The target is a STAS/SEC14 domain-containing protein from Pontibacter.

Target sequence: MGKSVLVRNTLMLPDNILEVEKINFRLWIDFDVKLMYTEWILKPSAEEYQEVCNLCVKLIRRHAVECWIADSKLLTGFPTQVQQPILHQVALSLLGCSLKKIARIIEKDSESIIMFENISSSLKERHISDIEVEQFITFEDAADWIGMIRG

Starting minibinder sequence: MTPAETLAALIRNGTPEEIDALLAEVDRRGSVSVWDVLKAALKDASWDEPAVLLRLMFNHRRRQQ

A model of the two together, with the target as the first chain:
């Protein structure tokens, strides 16, 4: 009987959501709207980055996620040499799944923008993926694009 | 308090019914859009508040079909 009913009356997390929280990373999946949200809390090691990316692919496929908002602002300064091959493998691992749109939230950082454009261009040249991917500076613009409110 | 500030407070300490009532009142008055209120609340939301706000945004779009 340690928990109070008052703590459970907040609307911090709606129902029908899967949440995963790690020291350096937060994730939830909203099953009503088939949306996954991810956020880096602390910069990872290369091994942690790989492990989290693998988890994201697994959960997207397991739960038929359709939209992914990835807050990657804290990856500013994290080595692109580590990110690029892992993100390329993630893109290949998501082929043929339910995912339709990825919105990546970044800091204004030319290395991150260039890295992601190189991966995206490579996949388009091979006609491998129909997933729409865009980068945004702000969360509200990413949410707006993912929601497709203004067509 | 602005509608966005009220919404943020209701997400933390309110009920789904109070949130629905707020958004319905915003819609009835028409001086600002429900979408703009949702976006304004996102700027100040904590990690947990984005989940609620994202669902509200997606549900709002379903109503606009």
């Amino acid at each position: 009987m340690g928990k109070s009913v008052l703590v459970r009356n907040t609307l911090m997390l709606p129902d029908n959501i899967l949440e995963v929280e790690k020291i350096n990373f937060r994730l939830w999946i909203d099953f009503d709207v088939k949306l996954m949200y991810t956020e880096w809390i602390l910069k990872p090691s290369a091994e942690e980055y790989q492990e989290v990316c693998n988890l994201c692919v697994k959960l997207i496929r397991r739960h038929a996620v359709e939209c992914w908002i990835a807050d990657s602002k804290l990856l500013t300064g994290f080595p692109t040499q580590v990110q690029q091959p892992i993100l390329h493998q993630v893109a290949l691992s998501l082929l043929g799944c339910s995912l339709k749109k990825i919105a990546r939230i970044i800091e204004k950082d030319s290395e991150s923008i260039i890295m992601f454009e190189n991966i995206s261009s490579s996949l388009k040249e091979r006609h491998i993926s129909d997933i729409e991917v865009e980068q945004f500076i702000t969360f509200e613009d990413a949410a707006d694009w993912i929601g497709m409110i203004r067509g | 308090m602005t509608p966005a500030e009220t919404l943020a407070a209701l997400i933390r300490n309110g009920t789904p019914e109070e949130i629905d009532a707020l958004l319905a009142e915003v819609d009835r008055r028409g001086s600002v859009s429900v979408w703009d209120v949702l976006k304004a609340a996102l700027k100040d939301a904590s990690w947990d508040e984005p989940a609620v706000l994202l669902r509200l945004m997606f549900n709002h779009r379903r109503r606009q079909q």

Every structure and binding outcome described here was computed rather than measured.

The p.Lys39Arg/p.Pro50Lys substitutions greatly enhanced predicted affinity over the starting binder. In binder helix 3, Lys39 had formed a salt bridge with the target's Asp144, and Arg39 bridged to both Asp141 and Asp144, plausibly because its broad guanidinium group can serve two carboxylates. In helix 4, Lys50 kept proline's contact with target Phe139 and added Tyr37. Neither mutation was tested alone, and the pair became the reference.

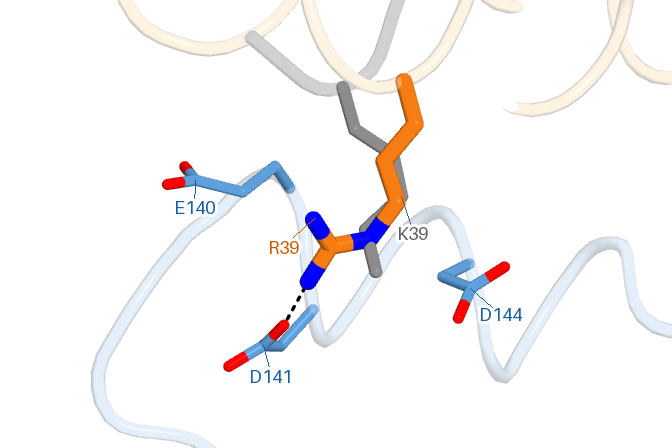
The p.Lys39Arg site, with the old side chain in gray, the new one in orange, and target Glu140, Asp141 and Asp144 in blue. The close-ups each come from a single predicted structure, whose polar contacts are dashed; the discussion ignores those that don't recur across predictions.

p.Trp47Met/p.Glu49Gln weakened predicted binding. Trp47 of binder helix 4 had lain against the target's Arg26, Leu27, Trp28, Tyr37 and Glu39 and hydrogen-bonded to Glu19. Methionine lost both glutamates, suggesting that a flexible chain covered this patch less well than a ring. Binder position 49 made no lasting contact in either form.

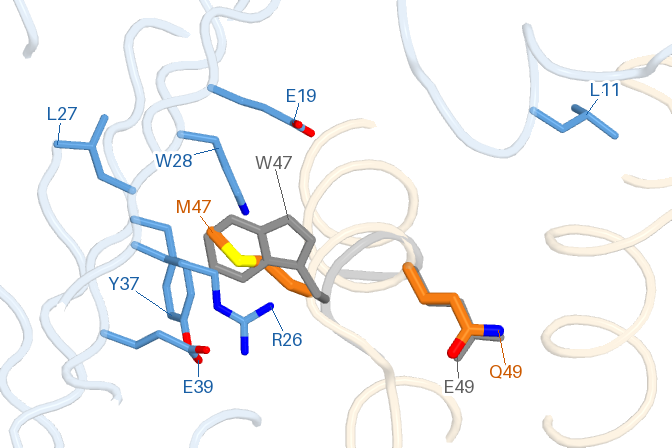
p.Trp47Met/p.Glu49Gln, shown with target Glu19, Arg26, Trp28, Tyr37 and Glu39.

For p.Trp47Phe/p.Phe58Tyr versus the reference, the predicted advantage went to the variant. Phe47 gave up the bond to target Glu19 but kept tryptophan's packing partners, and its backbone hydrogen-bonded to target Trp28. Further along helix 4, Tyr58 retained target Val33 and traded Leu35, Cys67 and Ile146 for a hydrogen bond to the Asp32 backbone, something phenylalanine's side chain cannot make. Either change could have helped, and both were carried forward.

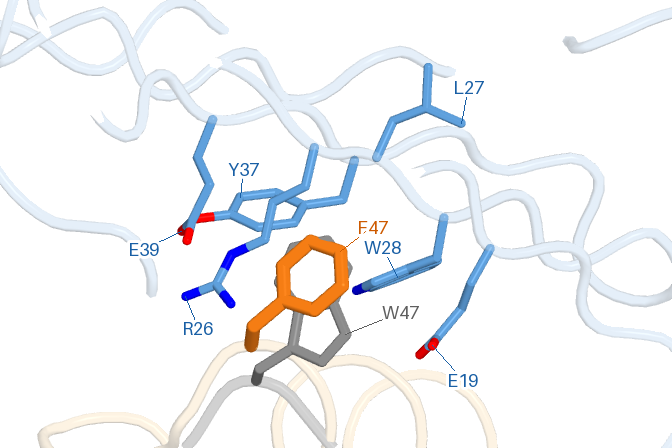
p.Trp47Phe beside target Arg26, Leu27, Trp28, Tyr37 and Glu39.

The p.Arg29Ser/p.Leu54His substitutions were roughly neutral for predicted affinity, so the reference stayed. Binder position 29, in helix 2, had no steady partner. Leu54 in helix 4 had packed against the target's Trp28, Leu35, Phe139 and Ala143, whereas histidine kept only Leu35. New hydrogen bonds from binder Trp35 and Arg39 may have offset that loss.

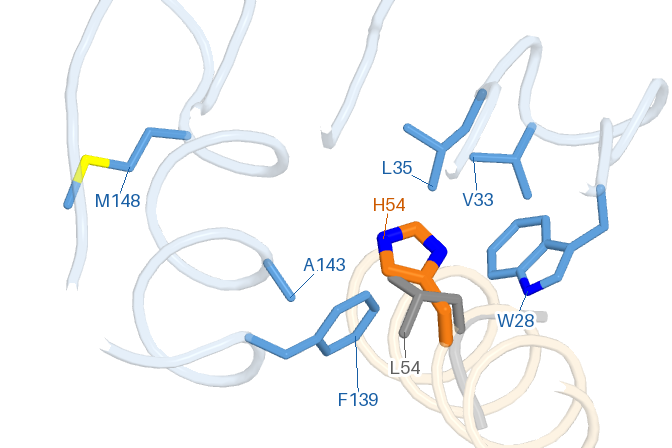
p.Leu54His among target Trp28, Leu35, Phe139 and Ala143.

p.Ile11Lys/p.Leu54Tyr weakened modelled binding. In binder helix 1, Lys11 lost isoleucine's faint contact with target Leu11. Tyr54 reached target Val33 and hydrogen-bonded to the Gly147 backbone, but left Trp28 and Phe139, while binder Tyr58 lost its bond to target Asp32. The large ring may have fitted this hydrophobic site poorly.

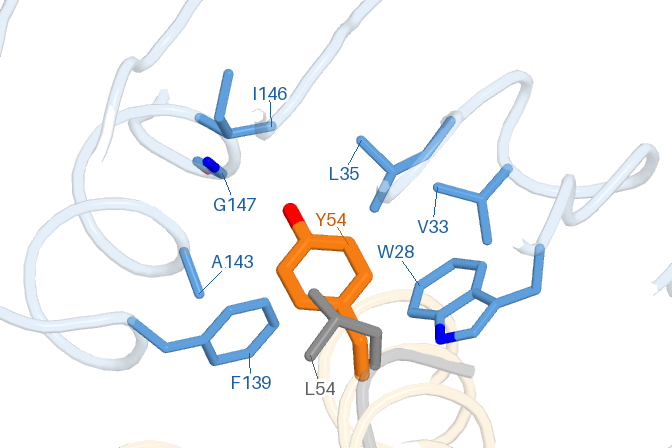
p.Leu54Tyr with target Trp28, Val33, Leu35, Phe139 and Gly147.

For p.Arg29Ser/p.Asp48Arg versus the reference, the prediction was a near tie, and neither mutation was kept. Asp48 in binder helix 4 had sat close to the like-charged target Glu19. Arginine turned this into a salt bridge but lost contact with target Leu11, and Ser29 again found no partner. Exposed salt bridges often yield little, because water already solvates both charges well.

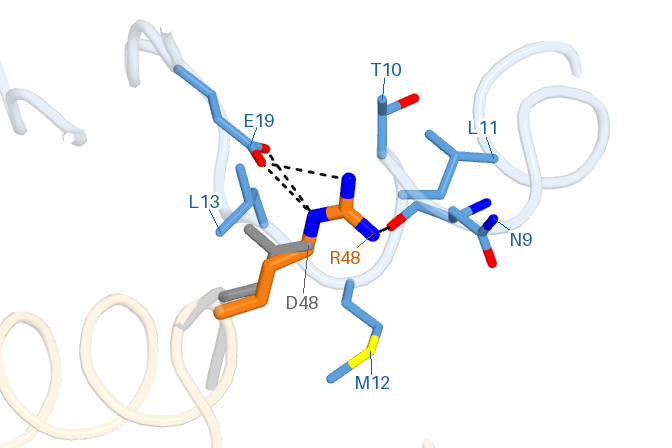
p.Asp48Arg near target Leu11, Leu13 and Glu19.

The p.Arg39Leu/p.Phe47Leu substitutions reduced predicted affinity. Binder Leu39 still touched target Asp144 but could form neither of arginine's salt bridges. Binder Leu47 kept the backbone bond to target Trp28 while losing Leu27 and Glu39. Lost charge pairing and a smaller packing surface were both plausible causes.

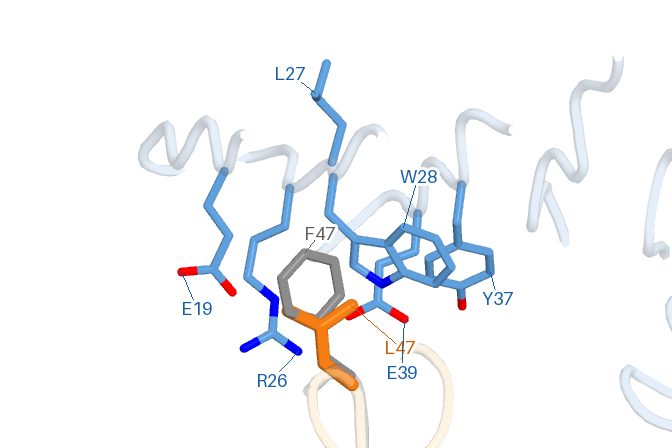
p.Phe47Leu against target Arg26, Leu27, Trp28, Tyr37 and Glu39.

p.Leu54Met/p.Met57Ala improved predicted binding and became the reference. Binder Met54 kept all of leucine's partners and also reached target Met148, as might be expected of a longer, flexible hydrophobic chain. One helical turn away, position 57 went from packing against target Ile149 to grazing Met148. The small alanine may have made room, although the two effects were not separated.

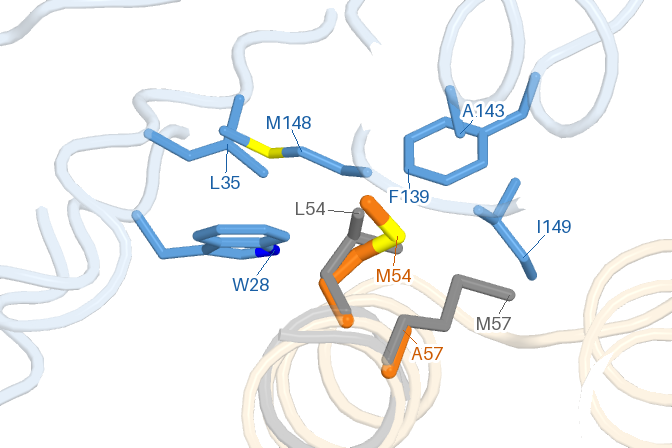
p.Leu54Met/p.Met57Ala with target Trp28, Leu35, Phe139, Met148 and Ile149.

For p.Ile11Tyr/p.Arg39Gly versus the reference, the prediction strongly favored the reference. Binder Tyr11 contacted target Leu11, as isoleucine had. Gly39, however, lost the salt bridges to target Asp141 and Asp144 and the contact with Ile149, and only brushed Glu140. Glycine also tends to destabilize helices, making it the likelier cause.

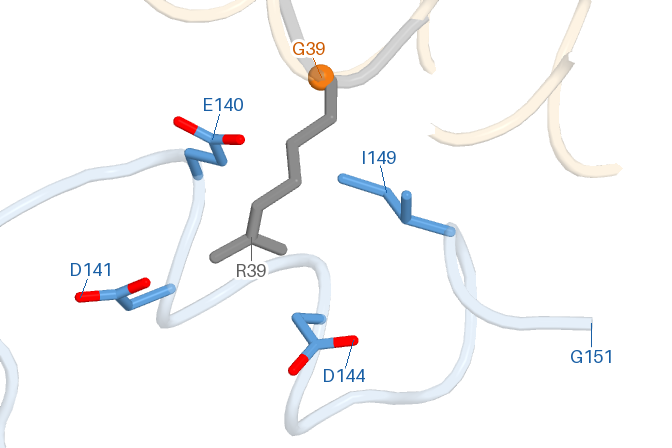
p.Arg39Gly opposite target Glu140, Asp141, Asp144 and Ile149.

The p.Asp48Arg/p.Arg62Lys substitutions were essentially neutral for computed affinity and were set aside. This time binder Arg48 paired with target Glu19 while keeping both Leu11 and Leu13, so the lost Leu11 contact was unlikely to explain the earlier tie. Position 62, near the binder's C-terminus, had no steady partner before or after.

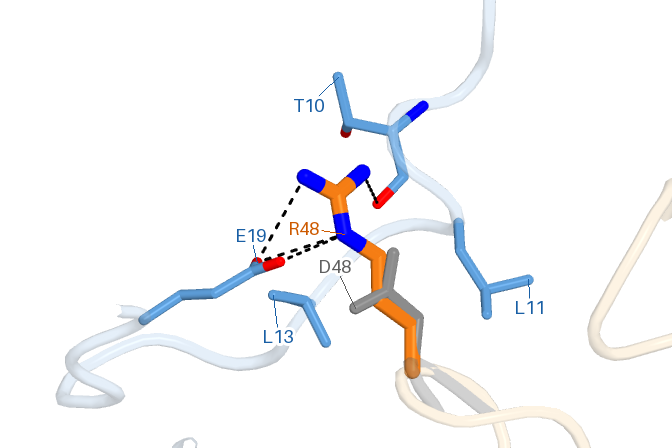
p.Asp48Arg alongside target Leu11, Leu13 and Glu19.

p.Trp35Asp/p.Leu38Asp greatly weakened predicted binding. Both original residues, in binder helix 3, had packed against target Ile149, and Trp35 also against Arg150. Asp35 kept only Arg150, while Asp38 remained against Ile149. Placing carboxylates beside a hydrophobic side chain, near an already acidic target helix, probably cost both packing and favorable electrostatics.

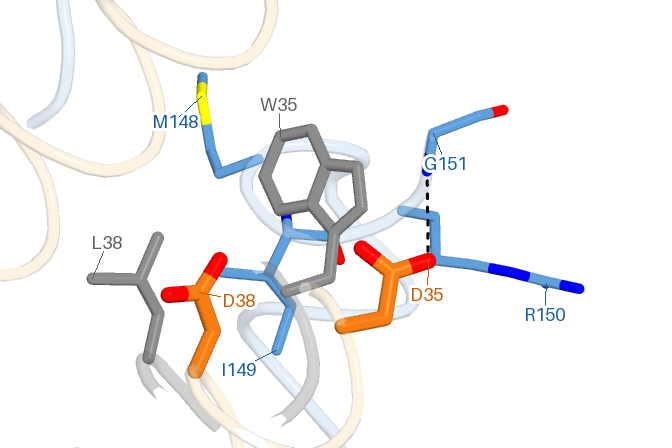
p.Trp35Asp/p.Leu38Asp next to target Ile149 and Arg150.

For p.Phe47Trp/p.Arg55Tyr versus the reference, the modelled advantage lay with the reference. Binder Trp47 preserved phenylalanine's contacts and added target Glu19. Arg55 in helix 4 had formed salt bridges with target Asp30 and Asp32 and a hydrogen bond to the Asp15 backbone, whereas tyrosine merely rested against Pro14 and Asn16. Losing that polar network seemed the main cost, though tryptophan may have contributed.

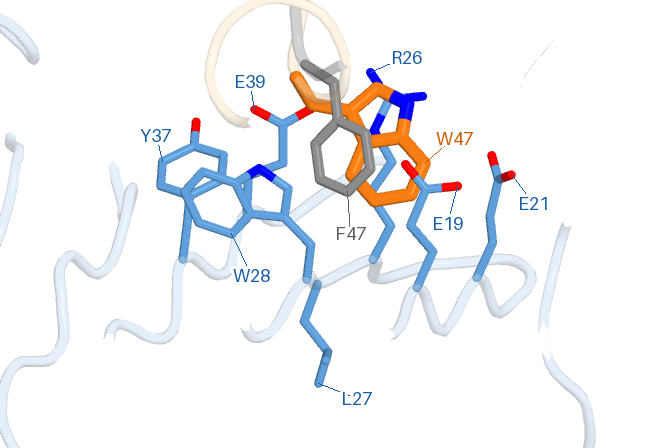
p.Phe47Trp with target Glu19, Arg26, Trp28, Tyr37 and Glu39.

The p.Ala51Tyr/p.Ala57Val substitutions sharply reduced predicted affinity. Ala51 in binder helix 4 had touched only target Trp28. Tyrosine added Leu35, Phe139, Met148 and a hydrogen bond to Asp30, and binder Val57 met target Ile149. But the binder shifted on the target, and its Arg39 lost the salt bridge to Asp144. The extra bulk apparently gained local contacts at the expense of the overall fit.

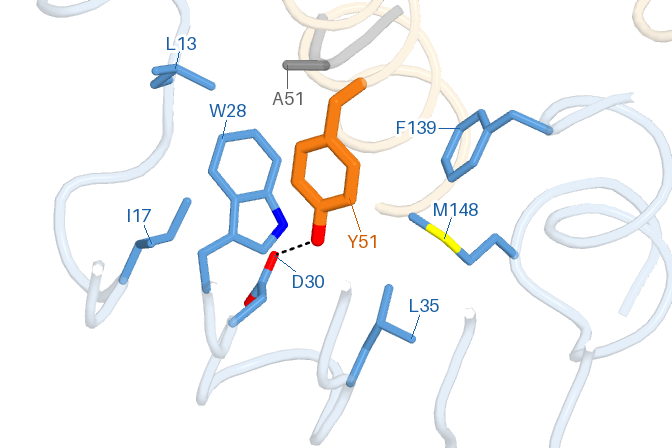
p.Ala51Tyr with target Trp28, Asp30, Leu35, Phe139 and Met148, with the old binder laid onto the new pose.

p.Asn13Gln/p.Asp48Arg had no clear effect on predicted binding, leaving the reference unchanged. Position 13 in binder helix 1 made no stable contact with either side chain. Binder Arg48 again replaced the like-charge pairing at target Glu19 with a salt bridge, and again no benefit emerged.

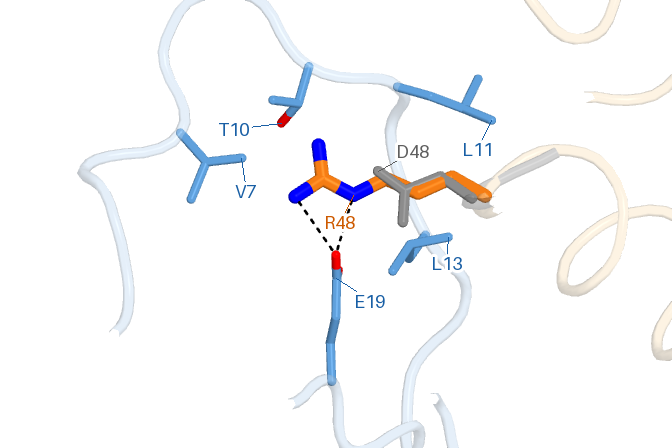
p.Asp48Arg facing target Leu11, Leu13 and Glu19.

For p.Ser46Glu/p.Met54Tyr versus the reference, the predicted advantage went to the reference. Binder loop position 46 had no steady partner in either form. Tyr54 gained target Val33 and lost Trp28, as it had before. Since histidine had also lost Trp28 without a clear penalty, tyrosine's bulk was a likelier explanation than that contact alone.

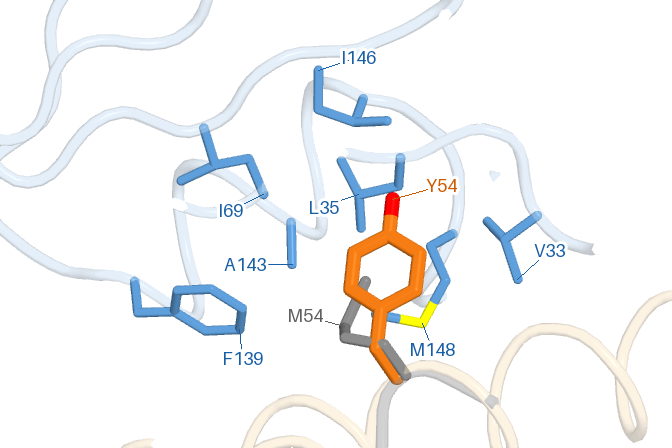
p.Met54Tyr among target Val33, Leu35, Phe139, Ala143 and Met148.

The p.Ile11Leu/p.Leu38Arg substitutions reduced predicted affinity. Leucine at binder position 11 only skimmed target Leu11, against which isoleucine had packed. Binder Arg38 gained a salt bridge to target Asp144 but gave up Ile149, and binder Trp35 and Met54 lost Ile149 and Met148, respectively. The new charge pair apparently did not repay the lost hydrophobic packing.

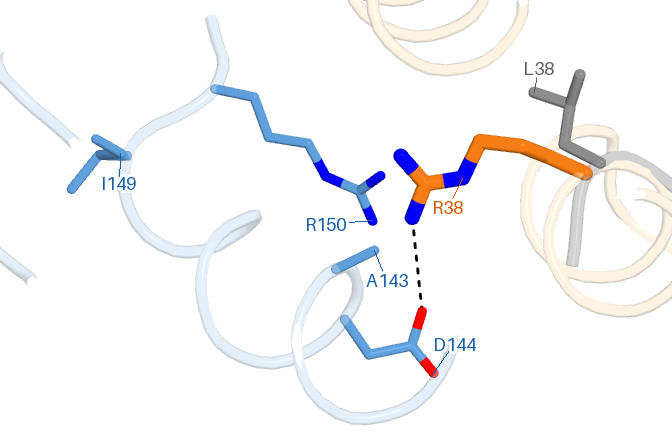
p.Leu38Arg near target Asp144 and Ile149.

The best design overall was p.Lys39Arg/p.Trp47Phe/p.Pro50Lys/p.Leu54Met/p.Met57Ala/p.Phe58Tyr, which had a confidently modelled interface and was predicted to bind far better than the starting binder.

Final sequence: MTPAETLAALIRNGTPEEIDALLAEVDRRGSVSVWDVLRAALKDASFDEKAVLMRLAYNHRRRQQ

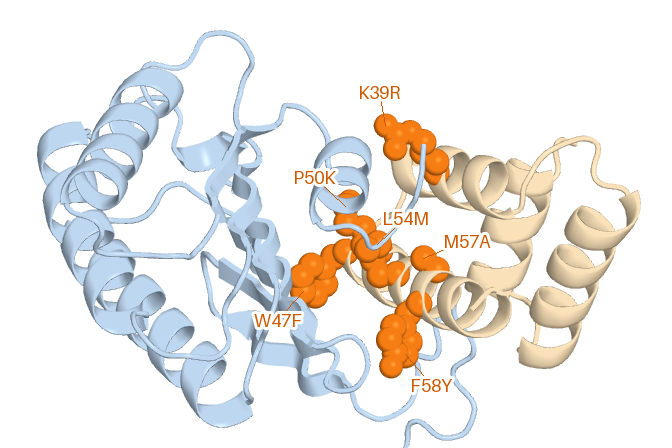
The final complex, with the target in pale blue, the binder in pale orange and the side chains that differ from the start as orange spheres.

The predictions favored an interface carried by binder helices 3 and 4, with the caveat that mutations always came in pairs. Arginines at binder positions 39 and 55 suited the target's two acidic patches, Asp141/Asp144 and Asp30/Asp32. Between them, the preferred residues were phenylalanine at 47 against target Trp28 and Tyr37, lysine at 50 against Tyr37 and Phe139, and flexible methionine at 54 against Leu35, Phe139 and Met148, with small alanines at 51 and 57. Binder Tyr58 supplied a hydrogen bond to the target's Asp32 backbone, and hydrophobic Trp35, Leu38 and Leu42 covered target Ile149.

The predictions argued against removing either arginine, placing charges at binder positions 35 or 38, using a nonaromatic residue at 47, or introducing tyrosine at 51 or 54. Pairing binder position 48 with target Glu19 brought no computed gain, and added contacts generally seemed worthwhile only when the existing packing and salt bridges survived.